# Substitutions in an antibody Fv against a HicA family toxin

The target was a bacterial addiction module toxin of the HicA family.

Target sequence: MPRIPGVNHLDAVRALEKVGFRIIRQGKHIIMSDGVRQVALPRHNPIKAFTMGGIVQDAGLTVAEFRQLLSVRCQRHCVADRLVRRLD

Starting Fv, numbered sequentially along each chain: VH: QVQLVQSGAEVKKPGSSVKVSCKASGGTFRNYATHWVRQAPGQGLEWMGGILLKFGIEDYNQRFKGRVTITADESTSTAYMELSSLRSEDTAVYYCARESIYKREYGGFAYWGQGTLVTVSS VL: DIVMTQTPLSLSVTPGQPASISCRSSQSLVALNGNNLLHWYLQKPGQSPQLLIYFVSNRASGVPDRFSGSGSGTDFTLKISRVEAEDVGVYYCMQMGDETETFGQGTKLEIK

A model of the two together, with the target as the first chain:
């Protein structure tokens, strides 16, 4: 699994929302789904690099795509065409 | 379609344990959370806990103070709920329920077993 | 734990008339991303509960459009525009925004 250090759980949530994930429940872990895939995020920060890599893989994203989604300037329109199709 | 089939009714004495099974058909078992909810006669629904094998998550309602153990066997697609140190107030129908992640029903408990009556009597 | 309070606990409704059920939570059900983690179930007599409404306002598969849900934060409402005989049973709200999932006490709907 790729390593993606320095990510906090709120930033991960915001990034995944840009590609259609939404929170389905929250407790000790945050469980998100896009209707096809499911990911579990820890609520502590920073998310360990190996853990974040697994989350990105479970979300069906490349590292490059996820890093782009983390950008504050990136909105739904800044992503690759294949990811836009997941939204609609 | 997902079906959840539970083990049959049980009569237990106070102080003993009961283990209820919930066999799932349809979907990839490890990818779906299975929850346990009970209903005492004439009462409402009470969540007991849940298990999600994909992420190694087990969550428990603190009210049961470790009397509940939830497990699952992926090879048989079966979840289990064991309640120990039974009391008369544990008499209830015990349901298993599954979260759906499909687009039209993701979130909440979309699939329920038929229920298992556990009677605790002295 | 988040306490879920339903009102009324019992309804008796003439067929064809509307019904409204309130569900209030002791804490906000707004998740980190703004979702409200609130669902509704119907338990018909002698049956297991069934999912009716998910995430406040979305009807589950097969649920007639006379059922609608609304609300946010701590106040939520389930409405039935025209009650039919098949709607009898006990309605429960449930929250999934805390470590312990909790249900309301239930609202029993009967036909007059």
């Amino acid at each position: 699994m790729p390593r993606i250090p320095g990510v906090n759980h709120l930033d991960a949530v915001r990034a995944l929302e840009k590609v259609g994930f939404r929170i389905i429940r929250q407790g000790k872990h945050i469980i998100m789904s896009d209707g096809v895939r499911q990911v579990a995020l820890p609520r502590h920060n920073p998310i360990k690099a190996f853990t974040m890599g697994g989350i990105v893989q479970d979300a069906g994203l490349t590292v490059a795509e996820f890093r782009q989604l983390l950008s504050v300037r990136c909105q739904r329109h800044c992503v690759a065409d294949r990811l836009v199709r997941r939204l609609d | 379609q997902v079906q959840l089939v539970q083990s049959g009714a049980e009569v237990k004495k106070p102080g003993s344990s009961v283990k209820v099974s919930c066999k799932a058909s349809g979907g990839t078992f490890r990818n779906y959370a299975t929850h346990w909810v009970r209903q005492a006669p004439g009462q409402g629904l009470e969540w007991m806990g849940g298990i999600l094998l994909k992420f190694g998550i087990e969550d428990y309602n603190q009210r049961f103070k470790g009397r509940v153990t939830i497990t699952a066997d992926e090879s048989t697609s079966t979840a289990y709920m064991e309640l120990s140190s039974l009391r008369s107030e544990d008499t209830a129908v015990y349901y298993c329920a599954r979260e759906s992640i499909y687009k039209r029903e993701y979130g909440g408990f979309a699939y329920w077993g038929q229920g298992t009556l556990v009677t605790v009597s002295s | 734990d988040i306490v879920m309070t339903q009102t009324p606990l019992s309804l008796s409704v003439t067929p064809g008339q509307p019904a409204s059920i309130s569900c209030r939570s002791s804490q906000s059900l707004v998740a980190l991303n703004g979702n409200n983690l609130l669902h509704w179930y119907l338990q018909k007599p002698g049956q297991s509960p069934q999912l009716l409404i998910y995430f406040v306002s979305n009807r589950a598969s097969g649920v007639p459009d006379r059922f609608s849900g609304s609300g946010s934060g701590t106040d939520f409402t389930l409405k039935i525009s025209r009650v039919e005989a098949e709607d009898v049973g006990v309605y429960y709200c449930m929250q999934m925004g805390d470590e312990t999932e909790t249900f309301g006490q239930g609202t029993k709907l009967e036909i007059k």

However plausible they seem, all structures and binding effects described here were computed, not measured.

## Trial 1: H:F55→L

Binder residues carry the prefix H: (heavy chain) or L: (light chain), and target residues carry none. H:F55, in CDR-H2, rested against the target's strand residues Q38, V39 and A40. For the H:F55→L variant, predicted binding remained about the same.

Leucine covered the same patch, although H:I57 lost touch with H29. An aromatic ring therefore seemed dispensable here. The starting design was retained.

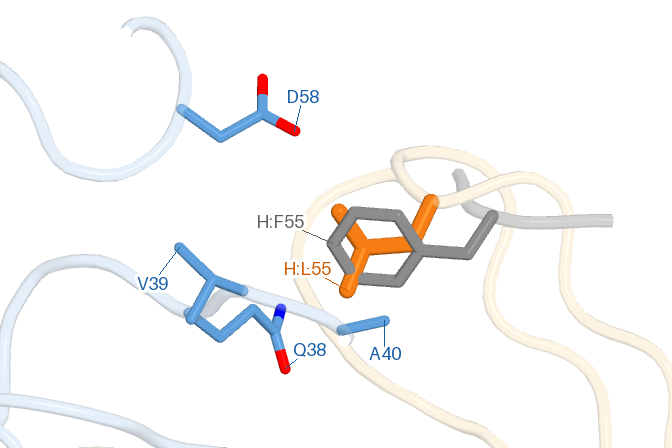
H:F55→L, with the old side chain in gray, the new one in orange, and target residues Q38, V39, A40 and D58 in blue. Here and below, any dashes link polar atoms that lie close in one sampled model; some don't hold up in repeat predictions, and the text doesn't count them.

## Trial 2: H:A33→D/H:K103→T/L:N35→W

H:A33 in CDR-H1 grazed R25, H:K103 in CDR-H3 lay against G35, and L:N35 in CDR-L1 hydrogen-bonded to the I23 backbone. The bottom line on H:A33→D/H:K103→T/L:N35→W was poorer predicted binding.

The variant could not be placed reliably on the target and was dropped. A bulky tryptophan may have fitted badly where asparagine had bonded, but no single substitution could be blamed.

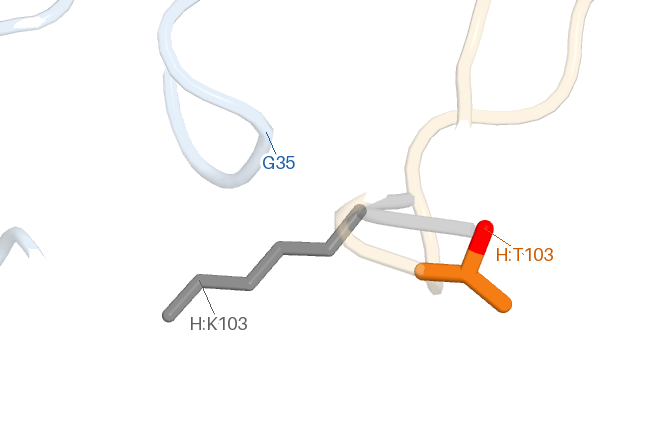
H:K103→T beside target residue G35.

## Trial 3: H:D59→V

H:D59, in CDR-H2, made only glancing contact with K28. Against the target, the H:D59→V form was predicted to perform worse than the best design so far.

No dependable bound structure emerged, and aspartate stayed. Removing a negative charge near the basic R25 and K28 plausibly cost electrostatic attraction, which can act without close packing.

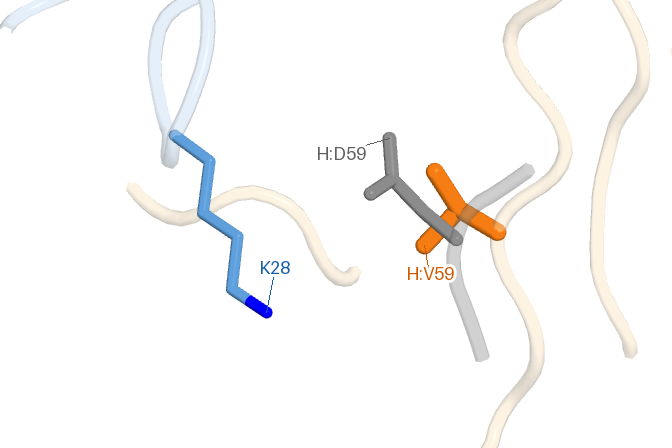
H:D59→V beside target residue K28.

## Trial 4: L:E101→Y

L:E101, in CDR-L3, only brushed R25. L:E101→Y went down as a large predicted improvement on the best design so far.

Tyrosine lay against R25 and Q26, hydrogen-bonding to R25 and to the Q26 backbone. Elsewhere, H:K103 gained a backbone-to-backbone hydrogen bond with G35, and the L:G97 backbone replaced that of L:D98 as a partner for Q26. The ring probably supplied a broad packing surface that glutamate lacked, while holding its hydroxyl within bonding reach. The substitution was carried forward.

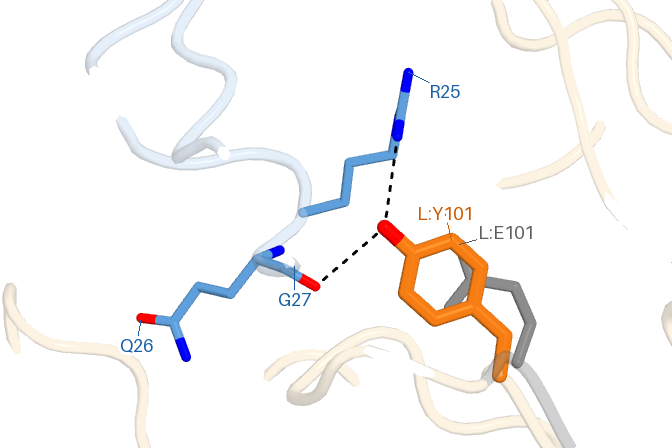
L:E101→Y with target residues R25, Q26 and G27.

## Trial 5: H:I57→Y/L:G97→V/L:Y101→P

H:I57 in CDR-H2 touched H29. In CDR-L3, the L:G97 backbone bonded to Q26, and L:Y101 engaged R25 and Q26. For the H:I57→Y/L:G97→V/L:Y101→P variant, predicted binding deteriorated.

H:Y57 bonded to H29 and reached A40, and L:V97 kept the backbone bond, but L:P101 made no lasting contact. A salt bridge from H:D59 to R25 vanished, as did the contacts of L:N35 and L:L37 with I23. Losing the light-chain tyrosine was a likely cause, though it was not tested alone. The set was discarded.

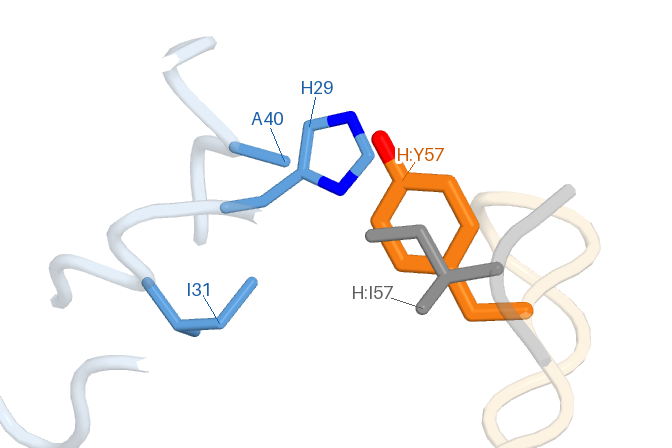
H:I57→Y with target residues H29, I31 and A40.

## Trial 6: H:Y102→M/H:K103→V/L:A31→L

In CDR-H3, H:Y102 touched D88 and H:K103 shared a backbone hydrogen bond with G35, while L:A31 in CDR-L1 sat against I23. The verdict on H:Y102→M/H:K103→V/L:A31→L was much poorer predicted binding.

The modelled complex was too uncertain for contacts to explain the loss. Replacing adjacent residues may have reshaped CDR-H3, but a contribution from the larger leucine could not be excluded. None was kept.

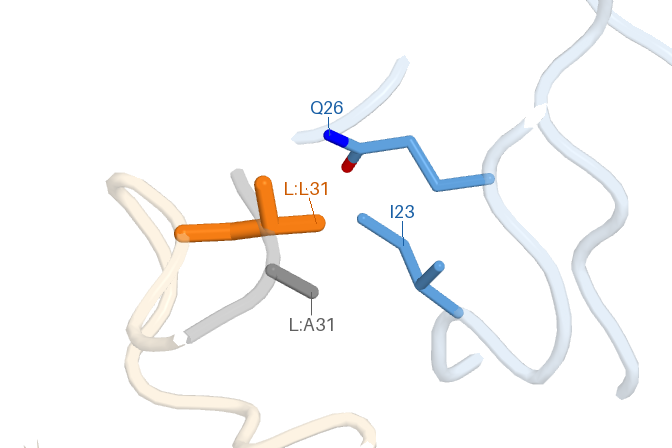
L:A31→L with target residues I23 and Q26.

## Trial 7: L:N33→D

L:N33, in CDR-L1, hydrogen-bonded to the helix residue E17 and touched both E17 and I23. The L:N33→D form was predicted to perform better than the best design so far.

Aspartate left E17, stayed against I23 and bonded to its backbone, while L:A31 gained contact with Q26. Placing an acid near a glutamate might look unfavorable, but a carboxylate is a strong acceptor for a backbone NH, and that exchange of partners probably paid off. L:D33 was carried forward alongside L:Y101.

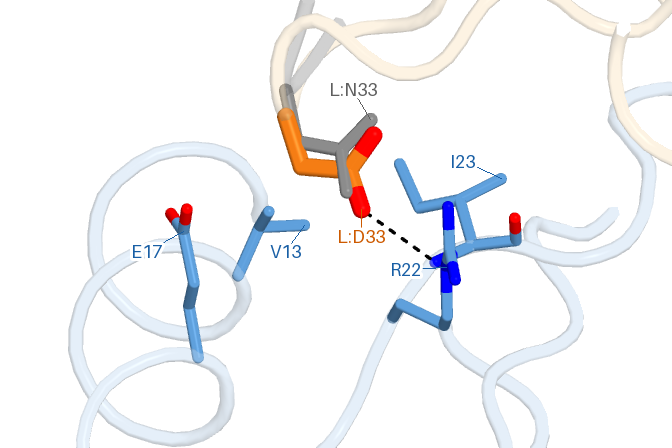
L:N33→D with target residues V13, E17, R22 and I23.

## Trial 8: H:F55→I/L:E99→N/L:Y101→Q

H:F55 covered Q38 through A40, L:E99 in CDR-L3 touched G27, and L:Y101 held R25 and Q26. H:F55→I/L:E99→N/L:Y101→Q registered as a predicted regression from the best design so far.

H:I55 reached only A40, L:Q101 found no stable partner, and H:K103 lost its bond to G35. L:N99 added a hydrogen bond to the K28 backbone, and H:L52 met Q38. Such gains apparently could not offset the lost packing of the aromatic residues, and the set was dropped.

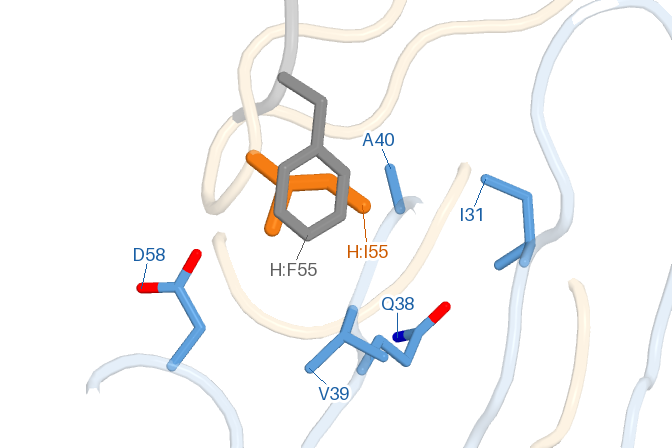
H:F55→I with target residues I31, Q38, V39, A40 and D58.

## Trial 9: L:D33→L

L:D33 lay against I23 and hydrogen-bonded to its backbone. The bottom line on L:D33→L was weaker predicted binding.

Leucine spread across V13, R14, E17 and I23, but its side chain could form no hydrogen bond. L:A31 also lost contact with Q26, and L:L37 with I24. A well-placed polar bond seemed worth more here than wider contact with a partly charged helix, so aspartate remained.

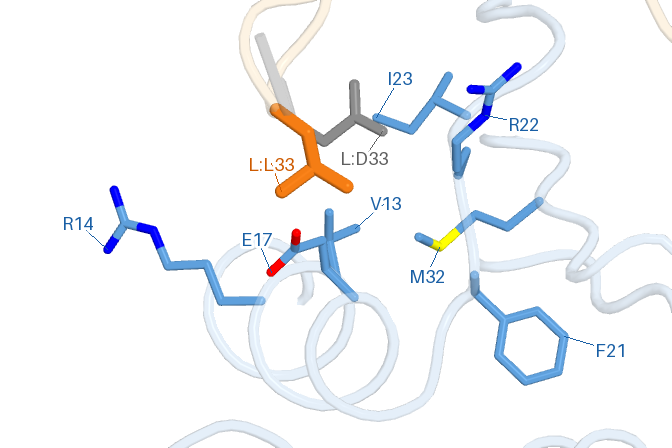
L:D33→L among target residues including V13, R14, E17 and I23.

## Trial 10: L:L37→I/L:G97→V/L:T100→P

L:L37 in CDR-L1 lay along I23 through Q26. In CDR-L3, the L:G97 backbone bonded to Q26, and L:T100 had no persistent target contact. The L:L37→I/L:G97→V/L:T100→P form was predicted to outperform the best design so far.

L:I37 spanned I23 through R25, L:V97 kept the bond, and L:P100 stayed off the target. New packing joined H:H35 to R25, H:E99 to I24 and L:D33 to E17, while the hydrogen bonds from L:N35 to I23 and from L:Y101 to R25 disappeared. Valine and proline restrict backbone motion and may have steadied CDR-L3, but the credit belonged to the group. All three were carried forward.

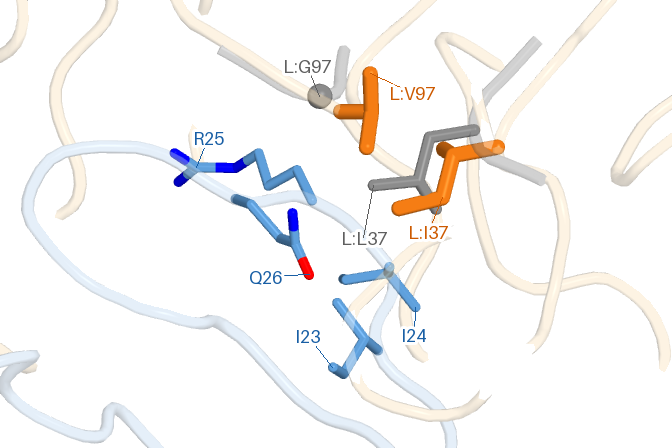
L:L37→I/L:G97→V with target residues I23, I24, R25 and Q26.

## Trial 11: H:I101→L

H:I101, in CDR-H3, touched Q38 and bonded through its backbone to S33. For the H:I101→L variant, predicted binding was essentially unchanged.

Leucine still met Q38, but the S33 bond and the contact of H:E99 with I24 were lost. Either isomer apparently supplied enough nonpolar bulk. Isoleucine was retained.

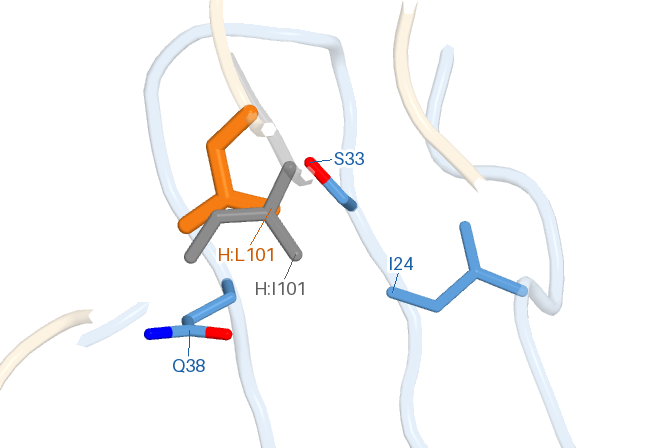
H:I101→L with target residues I24, S33 and Q38.

## Trial 12: H:F55→W/H:Y102→F/L:N35→E

H:F55 covered Q38 through A40, H:Y102 now just skimmed G35, and L:N35 leaned on R22. The verdict on H:F55→W/H:Y102→F/L:N35→E was that predicted binding was largely unaffected.

Each new residue kept those contacts. Tryptophan added a hydrogen bond to the target's D58, while H:Y106 lost touch with S33. The substitutions may have been individually neutral or may have offset one another, and none was adopted.

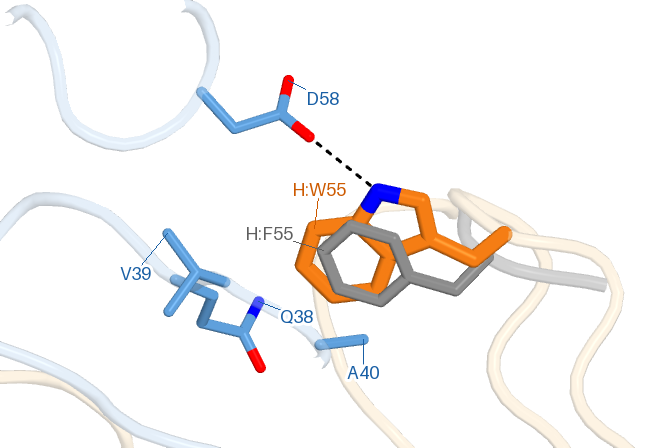
H:F55→W with target residues Q38, V39, A40 and D58.

## Trial 13: H:E58→D

H:E58, in CDR-H2, had no consistent contact with the target. The H:E58→D form was predicted to perform on a par with the best design so far.

Aspartate made only marginal contact with K28. Shortening a peripheral side chain while preserving its charge probably altered little, and glutamate stayed.

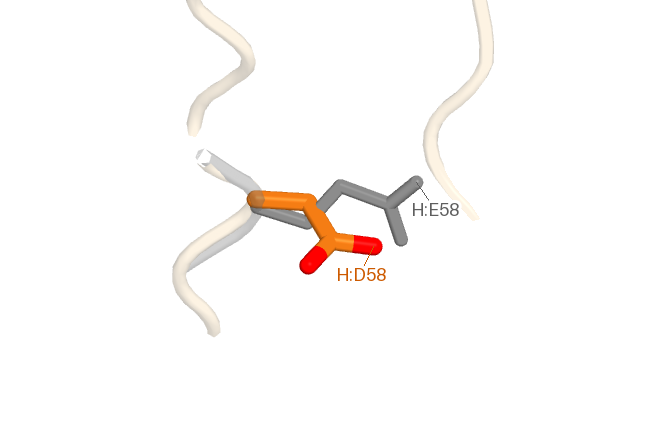
H:E58→D, with no target residue near enough to be drawn.

## Trial 14: H:G107→T

H:G107, in CDR-H3, scarcely reached I24. H:G107→T went down as no appreciable predicted change from the best design so far.

Threonine settled against I24, but H:E99 lost that contact and H:Y106 withdrew from S33 and D34. The added side chain seemed merely to redistribute packing, and glycine was kept.

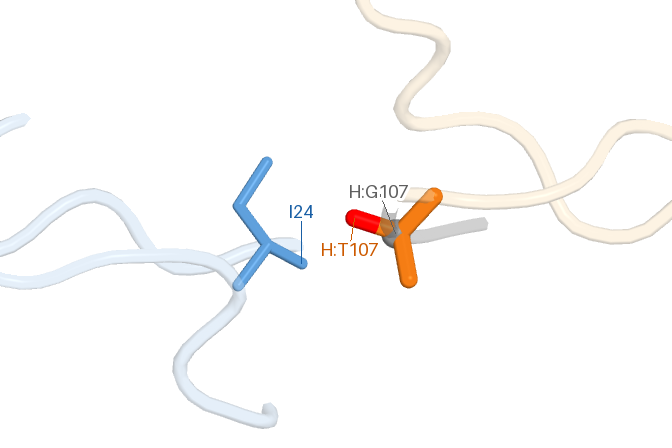
H:G107→T beside target residue I24.

## Trial 15: L:V97→H

L:V97 hydrogen-bonded to Q26 through its backbone. For the L:V97→H variant, predicted binding held roughly steady.

Histidine preserved the bond, although L:I37 slipped off I23. Glycine, valine and histidine had all made this main-chain interaction, which probably explained the tolerance. Valine remained.

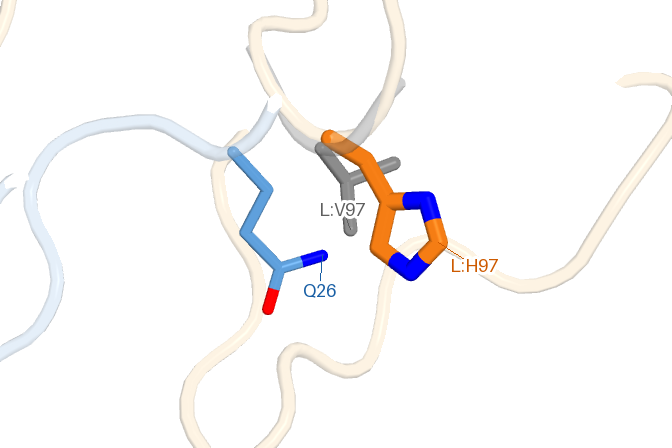
L:V97→H beside target residue Q26.

## Trial 16: L:N58→E

L:N58, in CDR-L2, lightly touched R22. The bottom line on L:N58→E was no real shift in predicted binding.

Glutamate formed a salt bridge with R22. At the rim of an interface, the cost of taking charged groups out of water can cancel their attraction, and that may have happened here. The substitution was not adopted.

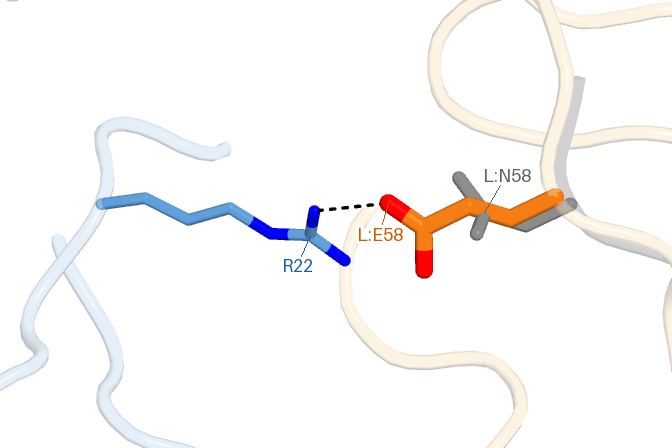
L:N58→E beside target residue R22.

## Trial 17: H:Y102→T/L:A31→L/L:N35→E

H:Y102 grazed G35, L:A31 sat against I23, and L:N35 leaned on R22. The H:Y102→T/L:A31→L/L:N35→E form was predicted to perform worse than the best design so far.

H:T102 still grazed G35, L:L31 extended to Q26, and L:E35 nearly left R22. The neighboring L:L32 lost its backbone bond to Q26 and its contact with I30. CDR-H3 gained packing at G35 and V36, but H:I101 lost its bond to S33. The new leucine may have crowded CDR-L1, or CDR-H3 may have needed an aromatic residue at H:102. The set was discarded.

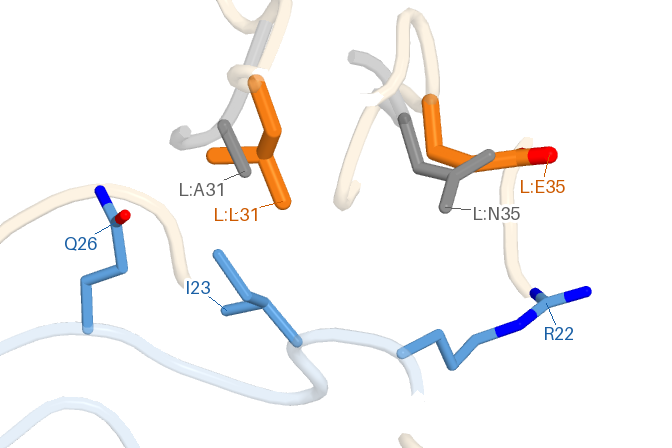
L:A31→L/L:N35→E with target residues R22, I23 and Q26.

## The overall best design

The best design came from trial 10 and carried L:N33→D/L:L37→I/L:G97→V/L:T100→P/L:E101→Y, with the heavy chain unchanged. It was predicted to bind far better than the starting design, and its interface was modelled with confidence.

Final sequences: VH: QVQLVQSGAEVKKPGSSVKVSCKASGGTFRNYATHWVRQAPGQGLEWMGGILLKFGIEDYNQRFKGRVTITADESTSTAYMELSSLRSEDTAVYYCARESIYKREYGGFAYWGQGTLVTVSS VL: DIVMTQTPLSLSVTPGQPASISCRSSQSLVALDGNNILHWYLQKPGQSPQLLIYFVSNRASGVPDRFSGSGSGTDFTLKISRVEAEDVGVYYCMQMVDEPYTFGQGTKLEIK

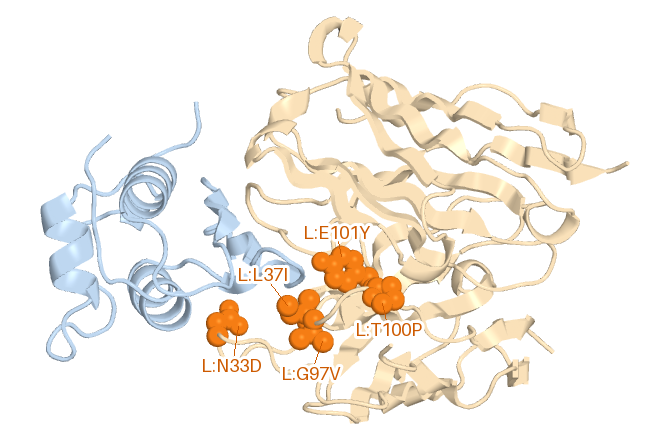
The whole final complex, with the target in pale blue, the binder in pale orange, and side chains that differ from the start as orange spheres.

## What this target wants from a binder

The predictions favored a binder that gripped the target from R22 to G27 through both packing and backbone hydrogen bonds. The clearest preferences were tyrosine at L:101, against R25 and Q26, and aspartate at L:33, bonded to the I23 backbone. The acidic H:D59 and H:E99 formed salt bridges with R25, while the backbones of L:L32, L:M96 and L:V97 held Q26. L:I37, L:V97 and L:P100 were favored as a group.

Around this core, H:Y106 and L:F55 laid aromatic side chains against R22 and I24, though neither was varied. The strand from Q38 to A40 suited a sizeable hydrophobic residue at H:55, such as phenylalanine or leucine, with isoleucine or leucine at H:101.

The predictions argued against replacing the aspartates at H:59 and L:33 with hydrophobic residues. Less directly, they disfavored combinations that removed L:Y101, replaced H:K103, or enlarged L:A31 while removing the ring at H:102. An extra salt bridge or packing contact at the rim brought no predicted gain, so the favored course was to judge each new contact against the ones it displaced.